User: The target is a TIR domain-containing protein from Pseudomonadota.

Target sequence: MARDIFVSYSQPDRDSAFALVQQLEARGLSAWIAPRDVSPAADWAAEIIDAIAGAKLMLLVFSGNSNDSDQVRREVERAVHKRLRILPFRIEDVLPSKSLEYFLSAQHWMDAFPPPLQPHIDRLCEHLEAVLGEHAAQPPPTEHRASLAAAPMHPPGAVDAVRLRRLETELARCIGPVAGHLVRGAARGGGDLHAIALRLAPEIDGEPERRNFLEACRQIDQGP

Starting nanobody, numbered sequentially: EVQLVESGGGLVQPGGSLRLSCAASGRTDNVLYMGWYRQAPGKGRELVAGIIVINDKTGYADSVKGRFTISRDNAKNTLYLQMNSLRPEDTAVYYCAFIAFDYSKRSDDYLKYWGQGTLVTVSS

The two are predicted to dock like this:
Amino acid sequence: MARDIFVSYSQPDRDSAFALVQQLEARGLSAWIAPRDVSPAADWAAEIIDAIAGAKLMLLVFSGNSNDSDQVRREVERAVHKRLRILPFRIEDVLPSKSLEYFLSAQHWMDAFPPPLQPHIDRLCEHLEAVLGEHAAQPPPTEHRASLAAAPMHPPGAVDAVRLRRLETELARCIGPVAGHLVRGAARGGGDLHAIALRLAPEIDGEPERRNFLEACRQIDQGP
Amino acid sequence: EVQLVESGGGLVQPGGSLRLSCAASGRTDNVLYMGWYRQAPGKGRELVAGIIVINDKTGYADSVKGRFTISRDNAKNTLYLQMNSLRPEDTAVYYCAFIAFDYSKRSDDYLKYWGQGTLVTVSS
Repeated sequence: MARDIFVSYSQPDRDSAFALVQQLEARGLSAWIAPRDVSPAADWAAEIIDAIAGAKLMLLVFSGNSNDSDQVRREVERAVHKRLRILPFRIEDVLPSKSLEYFLSAQHWMDAFPPPLQPHIDRLCEHLEAVLGEHAAQPPPTEHRASLAAAPMHPPGAVDAVRLRRLETELARCIGPVAGHLVRGAARGGGDLHAIALRLAPEIDGEPERRNFLEACRQIDQGP
Repeated sequence: EVQLVESGGGLVQPGGSLRLSCAASGRTDNVLYMGWYRQAPGKGRELVAGIIVINDKTGYADSVKGRFTISRDNAKNTLYLQMNSLRPEDTAVYYCAFIAFDYSKRSDDYLKYWGQGTLVTVSS
């Protein structure tokens, strides 16, 4: 059963997120929140991915905790790739990290401060009712551009050993000697060098290092 | 922070039954999901059954529905899998897995903890 709103939050904010969901649901808004709505018959990570893909909007419970959360960042990145509207709802007066700002800078933000909290929740619910009421009347601008762009119709050939070795060297700078094994595994999945690098990027823990890795891989792909 | 030990595997004839146990130790108050997975020779690891801790909702892979039952005992921090009407296709190493939130890290990733596995062989 698809839910209209995917609620992204950091686990230390769980009480605030669940309280917010209770208010949304009391007004007839359909929300998905982990762990409550994870299907026990499915893989945990796959369930989160599917819930984001099936949502009409992501509600991001934003705080210092979510600002530092790798899980929230991955969820936001997934939502951006699916062209899902993201509504950050700030429950603390903090600015987004540079990495989250990159994904959220064009989004409309709402604040839960100053106290009292209830009027801010009421305005949030009214905004969500309006946005979701408009959803059926506003087709997405061009869904075929993003969803079809990475199709393997451009560079069909296999990535050569020189480029794969250079990729391995860049990955090894981030994660050490296991890089060789991982590169060979990712290469078996097919695709061009960029596709292989995207499959490997999650192995890198730090966001700046991940970005540097992907940029270095772009340089390799453009040739010597 | 969570350590998982499976037991109860063994050799059983087709149509037989086994009950697997997974004893959890360490910090368990942050566990969100408990599940059983299996890996047959030459195949990937697949989900068999799971429980969502907050509401005790259970779910099963289609291949085991009606034959397997997942349950838990909160007082003993133990997860169970009752396996009935066993078939040769159920032969695999069975793993207990917990999903938890790790409060000790600055990032709040969902962490998956695995047991060492227990072998179930269904053969004549």

All structures and binding outcomes here are computed, and none is measured.

Would lysine in place of the binder's Gly59, with arginine in place of Ser107, likely compromise its hold on the target?

Model: Yes, the predicted hold weakens sharply. Gly59 in CDR2 grazes the target's Pro40 and Ala41, and Ser107 in CDR3 grazes its Asp68 and Asp70. Arginine might seem suited to those acids, but the mutant has no reliable placement. Either long side chain may lack room.

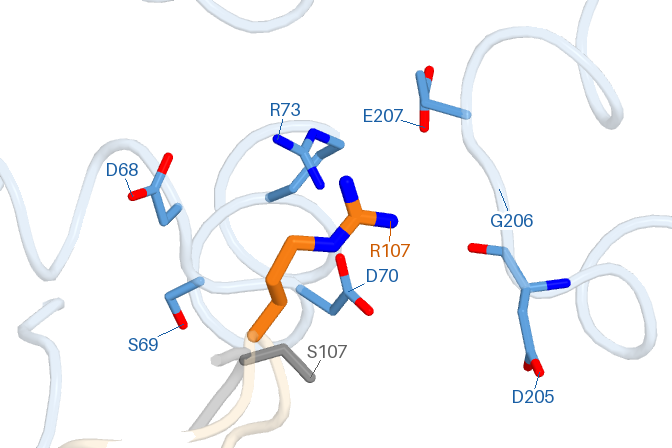
Arginine in place of Ser107, overlaid on the earlier pose near target Asp68 and Asp70, with the old side chain gray, the new orange and target residues blue. These views use one predicted model apiece and draw its polar contacts as dashes; the description keeps to bonds found in a majority of the models.

User: Which direction does binding move with tyrosine in place of Ile99 and glutamine in place of Asp108?

Model: Steeply downward, in the prediction. In CDR3, Ile99 rests against the target's Trp44, while Asp108 hydrogen-bonds to its Ser10 and Ser69. Both replacements are larger and could disturb these contacts, though the mutant's position is too uncertain to tell.

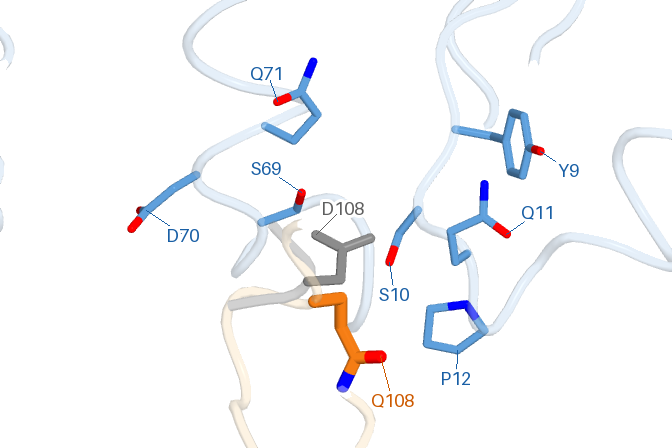
Glutamine in place of Asp108, overlaid on the earlier pose near target Ser10 and Ser69.

User: If leucine in place of Phe101 and proline in place of Ser107 were adopted, would they be worth keeping?

Model: No, predicted binding declines greatly, with no dependable pose. Phe101 in CDR3 lies against the target's Gln11 and Pro12. Leucine lacks its flat ring, and proline may constrain the loop, so either could be responsible.

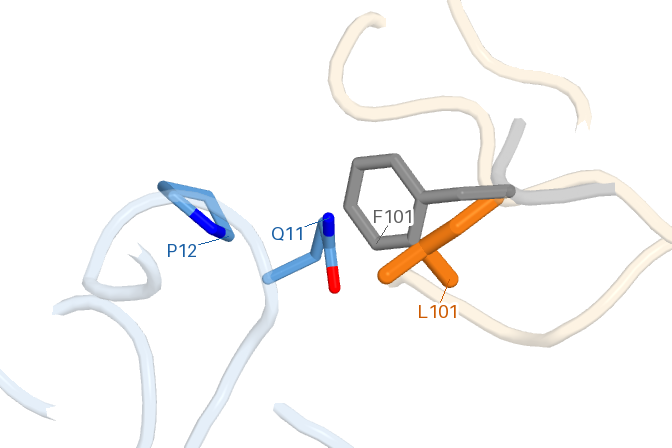
Leucine in place of Phe101, near target Gln11 and Pro12.

User: Predict how threonine in place of Arg106 and proline in place of Asp108 shift affinity.

Model: Downward; affinity likely drops a long way, and the docking becomes uncertain. Arg106 in CDR3 only brushes the target's Asp68. Losing Asp108's hydrogen bonds seems the likelier cause, but the changes aren't separated.

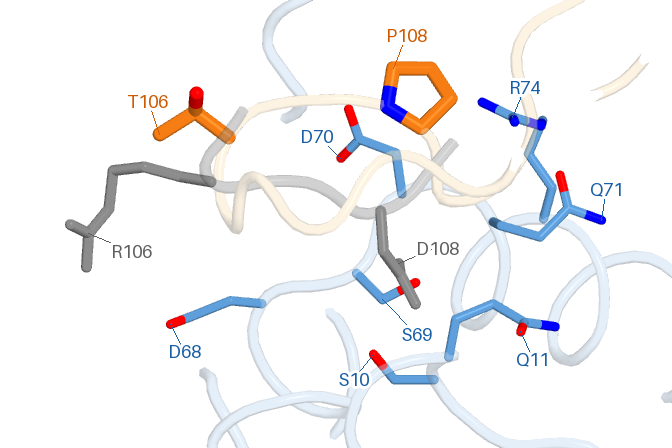
Proline in place of Asp108 and threonine in place of Arg106, overlaid on the earlier pose near target Ser10, Asp68 and Ser69.

User: Evaluate the effect of methionine in place of Ile52.

Model: Predicted affinity decreases sharply. Ile52 in CDR2 nestles against the target's Pro35, Val38 and Pro40. Methionine is also hydrophobic, yet yields no trustworthy pose, suggesting that this patch prefers a compact, branched shape.

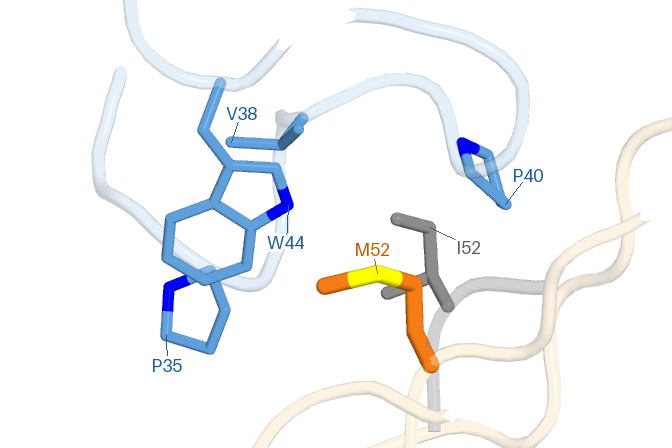
Methionine in place of Ile52, near target Pro35, Val38 and Pro40.

User: Would valine in place of Ile54 and glutamine in place of Tyr110 likely compromise the hold?

Model: Yes, likely severely. Ile54 in CDR2 touches the target's Phe18. Tyr110 in CDR3 hydrogen-bonds to the target's Gln11 and lies against it, Trp44, Ile48 and Gln71. Both changes remove hydrophobic surface, which may explain why no clear pose emerges.

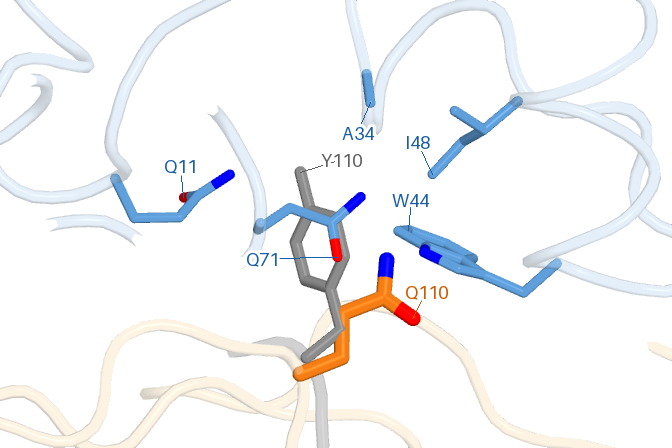
Glutamine in place of Tyr110, overlaid on the earlier pose near target Gln11, Trp44, Ile48 and Gln71.

User: Which way does binding move with arginine in place of Lys57 and glutamate in place of Phe101?

Model: Downward in the model, and the placement is unreliable. Lys57 in CDR2 leans on the target's Pro40. Arginine preserves its charge, whereas glutamate swaps a ring for an acid, making that the more suspect change.

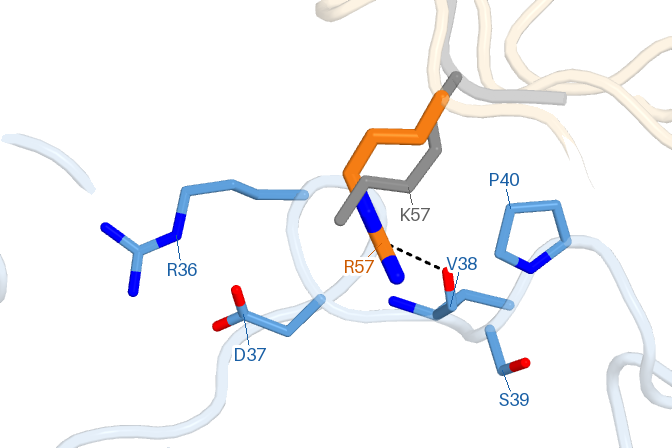
Arginine in place of Lys57, near target Ser39 and Pro40.

User: Would leucine in place of Ile99 and glutamate in place of Asp109 be worth keeping?

Model: No, computed binding falls heavily. Asp109 in CDR3 forms a salt bridge with the target's Arg74 and a hydrogen bond to its Gln71 backbone, but sits near the like-charged Asp70. Glutamate keeps that charge, and leucine reshapes the contact with target Trp44. With no settled pose, these mild changes leave the loss unexplained.

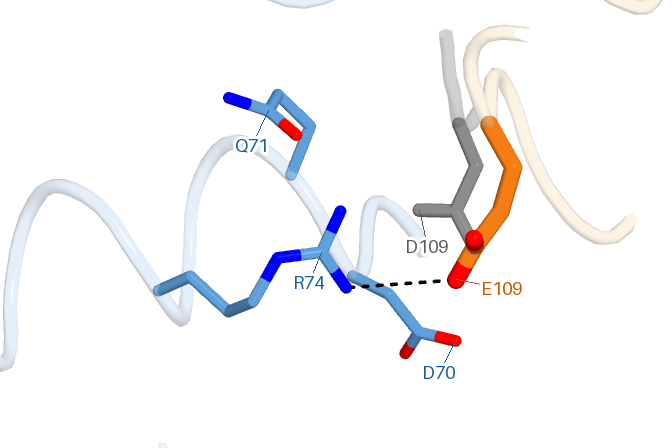
Glutamate in place of Asp109, near target Asp70, Gln71 and Arg74.

User: Predict how aspartate in place of Asn55 and tyrosine in place of Asp108 shift affinity.

Model: Far downward, by prediction. Asn55 in CDR2 skims the target's Arg36, which an acid might complement, but the mutant cannot be placed reliably. Every replacement of Asp108 so far fares badly, hinting that its small polar group matters, although each comes with another change.

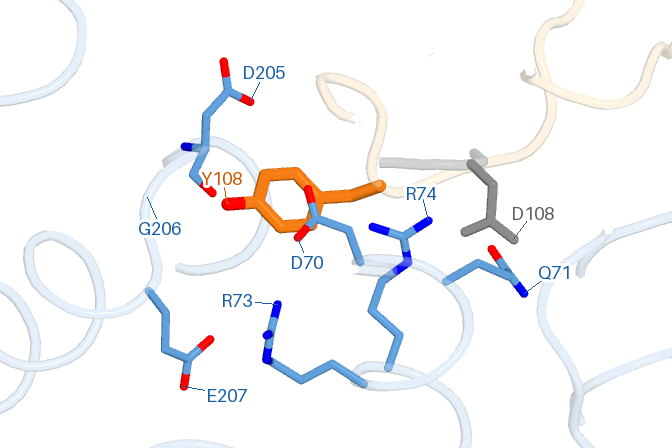
Tyrosine in place of Asp108, overlaid on the earlier pose near target Asp70, Gln71 and Arg74.

User: Evaluate the effect of phenylalanine in place of Leu32.

Model: Modelled affinity decreases greatly. Leu32 in CDR1 fits against the target's Pro35 and Trp44. Phenylalanine gives no convincing pose, perhaps because its rigid ring is too bulky there.

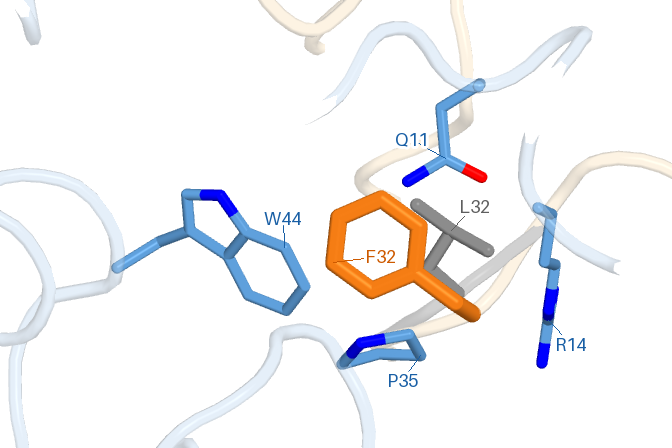
Phenylalanine in place of Leu32, overlaid on the earlier pose near target Pro35 and Trp44.

User: Would proline in place of Asp109 likely compromise the hold?

Model: Yes, the expected loss is large, and the pose becomes doubtful. Proline cannot reproduce aspartate's bonds to the target's Gln71 and Arg74. It also restricts the backbone and removes its amide hydrogen, so the cause may be loop shape.

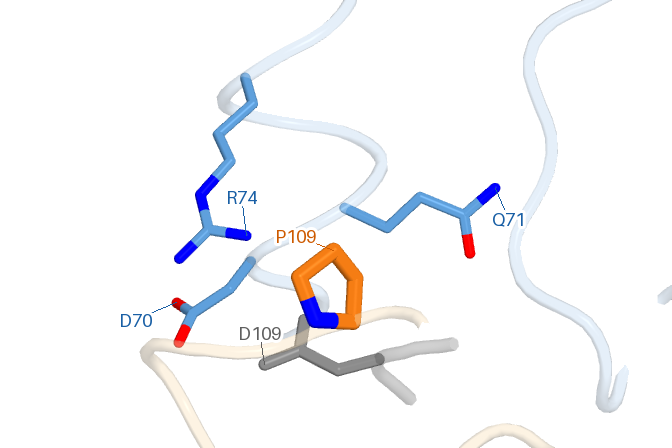
Proline in place of Asp109, near target Asp70, Gln71 and Arg74.

User: Which direction does binding move with tyrosine in place of Gly59 and isoleucine in place of Phe101?

Model: Sharply downward, as computed, without a credible pose. Tyrosine may crowd the target's Pro40 and Ala41, while isoleucine removes the ring beside its Gln11 and Pro12. The starting design remains the running best.

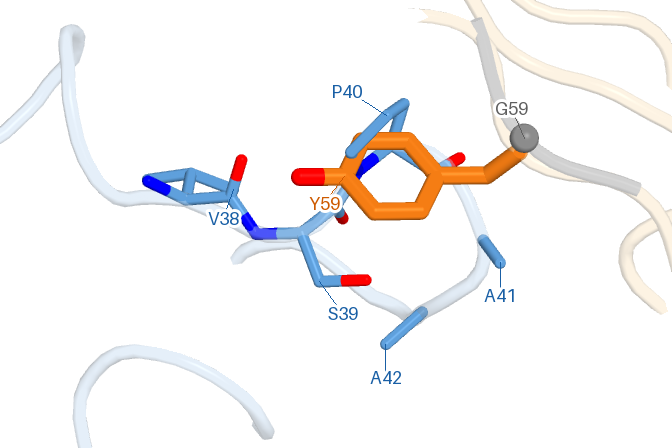
Tyrosine in place of Gly59, overlaid on the earlier pose near target Pro40 and Ala41.

User: If tryptophan in place of Phe101 and serine in place of Asp109 were adopted, would they be worth keeping?

Model: Yes, predicted binding improves, and both enter the running best. Trp101 lies against the target's Gln11, giving up Pro12. Ser109 only brushes the target's Gln71 and Arg74, so the salt bridge is dispensable here. Meanwhile, the binder's Asp108 gains a backbone-to-backbone hydrogen bond with Gln71. The larger ring, relief of repulsion from target Asp70, or both may help. Since proline also removes the charge, its poor showing more plausibly reflects backbone strain.

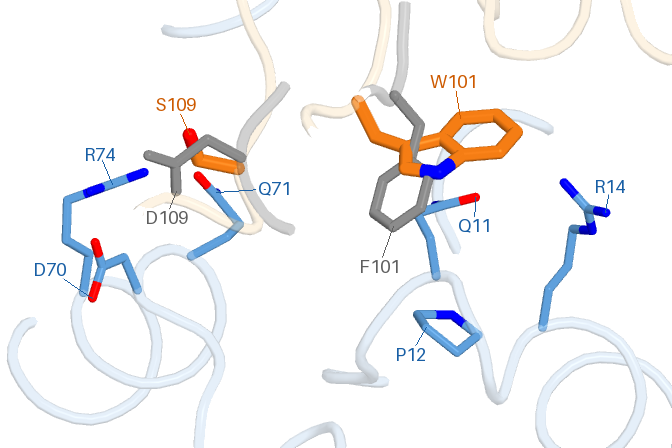
Tryptophan in place of Phe101 and serine in place of Asp109, near target Gln11, Asp70, Gln71 and Arg74.

User: Predict how leucine in place of Ile54 shifts affinity.

Model: Upward; affinity likely rises, and leucine joins the running best. Isoleucine contacts the target's Phe18 and Pro35 at this stage. Leucine keeps both and adds Arg36, perhaps because branching farther from the backbone fits this helical surface better.

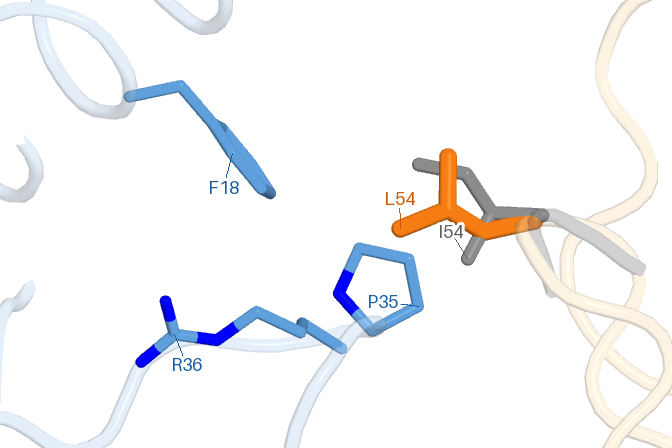
Leucine in place of Ile54, with the old binder overlaid on the new pose near target Phe18, Pro35 and Arg36.

User: Evaluate the effect of arginine in place of Tyr33 and glutamine in place of Lys112.

Model: Predicted affinity increases, and both are kept. Tyr33 in CDR1 rests on the target's Pro40 and Trp44. Arginine retains the Trp44 contact and hydrogen-bonds to the backbone of target Pro40 and Ala42. In CDR3, Gln112 makes no lasting contact, surrendering lysine's salt bridge with target Asp43. The binder's Tyr37 also loses its hydrogen bond to Asp43, and Ile52 leaves target Val38. Arginine's new bonds may outweigh these losses, though neither change is tested alone.

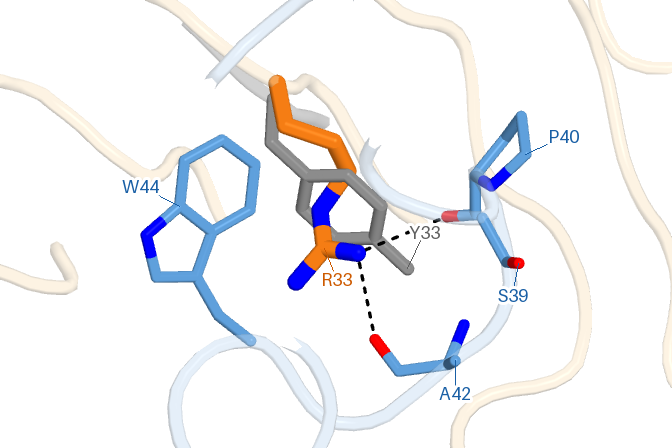
Arginine in place of Tyr33, near target Pro40, Ala42 and Trp44.

User: Which design is best overall, and what does this target want?

Model: The best carries Arg33, Leu54, Trp101, Ser109 and Gln112, and is predicted to bind far better than the start.

Final sequence: EVQLVESGGGLVQPGGSLRLSCAASGRTDNVLRMGWYRQAPGKGRELVAGIIVLNDKTGYADSVKGRFTISRDNAKNTLYLQMNSLRPEDTAVYYCAFIAWDYSKRSDSYLQYWGQGTLVTVSS

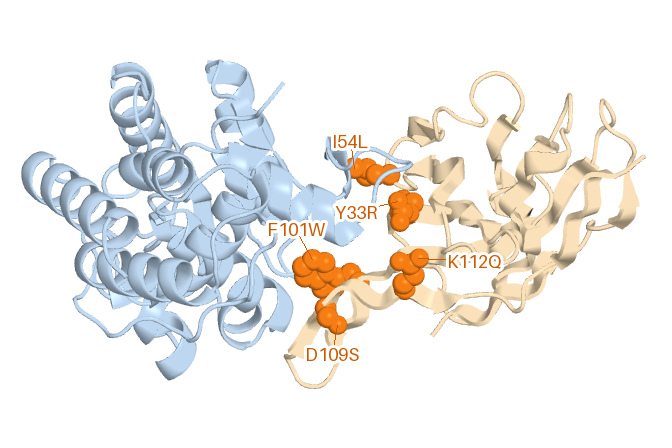
The whole final complex, with the target pale blue, the binder pale orange and changed side chains as orange spheres.

The predictions favor hydrophobic cover around the target's Trp44, Pro35 and Phe18, from the binder's Leu32, Ile52, Leu54, Ile99 and Tyr110. They favor an aromatic ring at binder position 101 beside target Gln11. Hydrogen bonds appear to secure the fit: Arg33 reaches the target's Pro40 and Ala42 backbone, and Asp108 its Ser10, Ser69 and Gln71. Small, neutral serine suits position 109, and salt bridges to target Arg74 and Asp43 appear optional.

The predictions disfavor phenylalanine at binder position 32, methionine at 52 and proline at 109. Less certainly, since the evidence comes from paired changes, they disfavor bulk at 59, losing the ring at 101 or 110, and replacing Ile99, Ser107 or Asp108.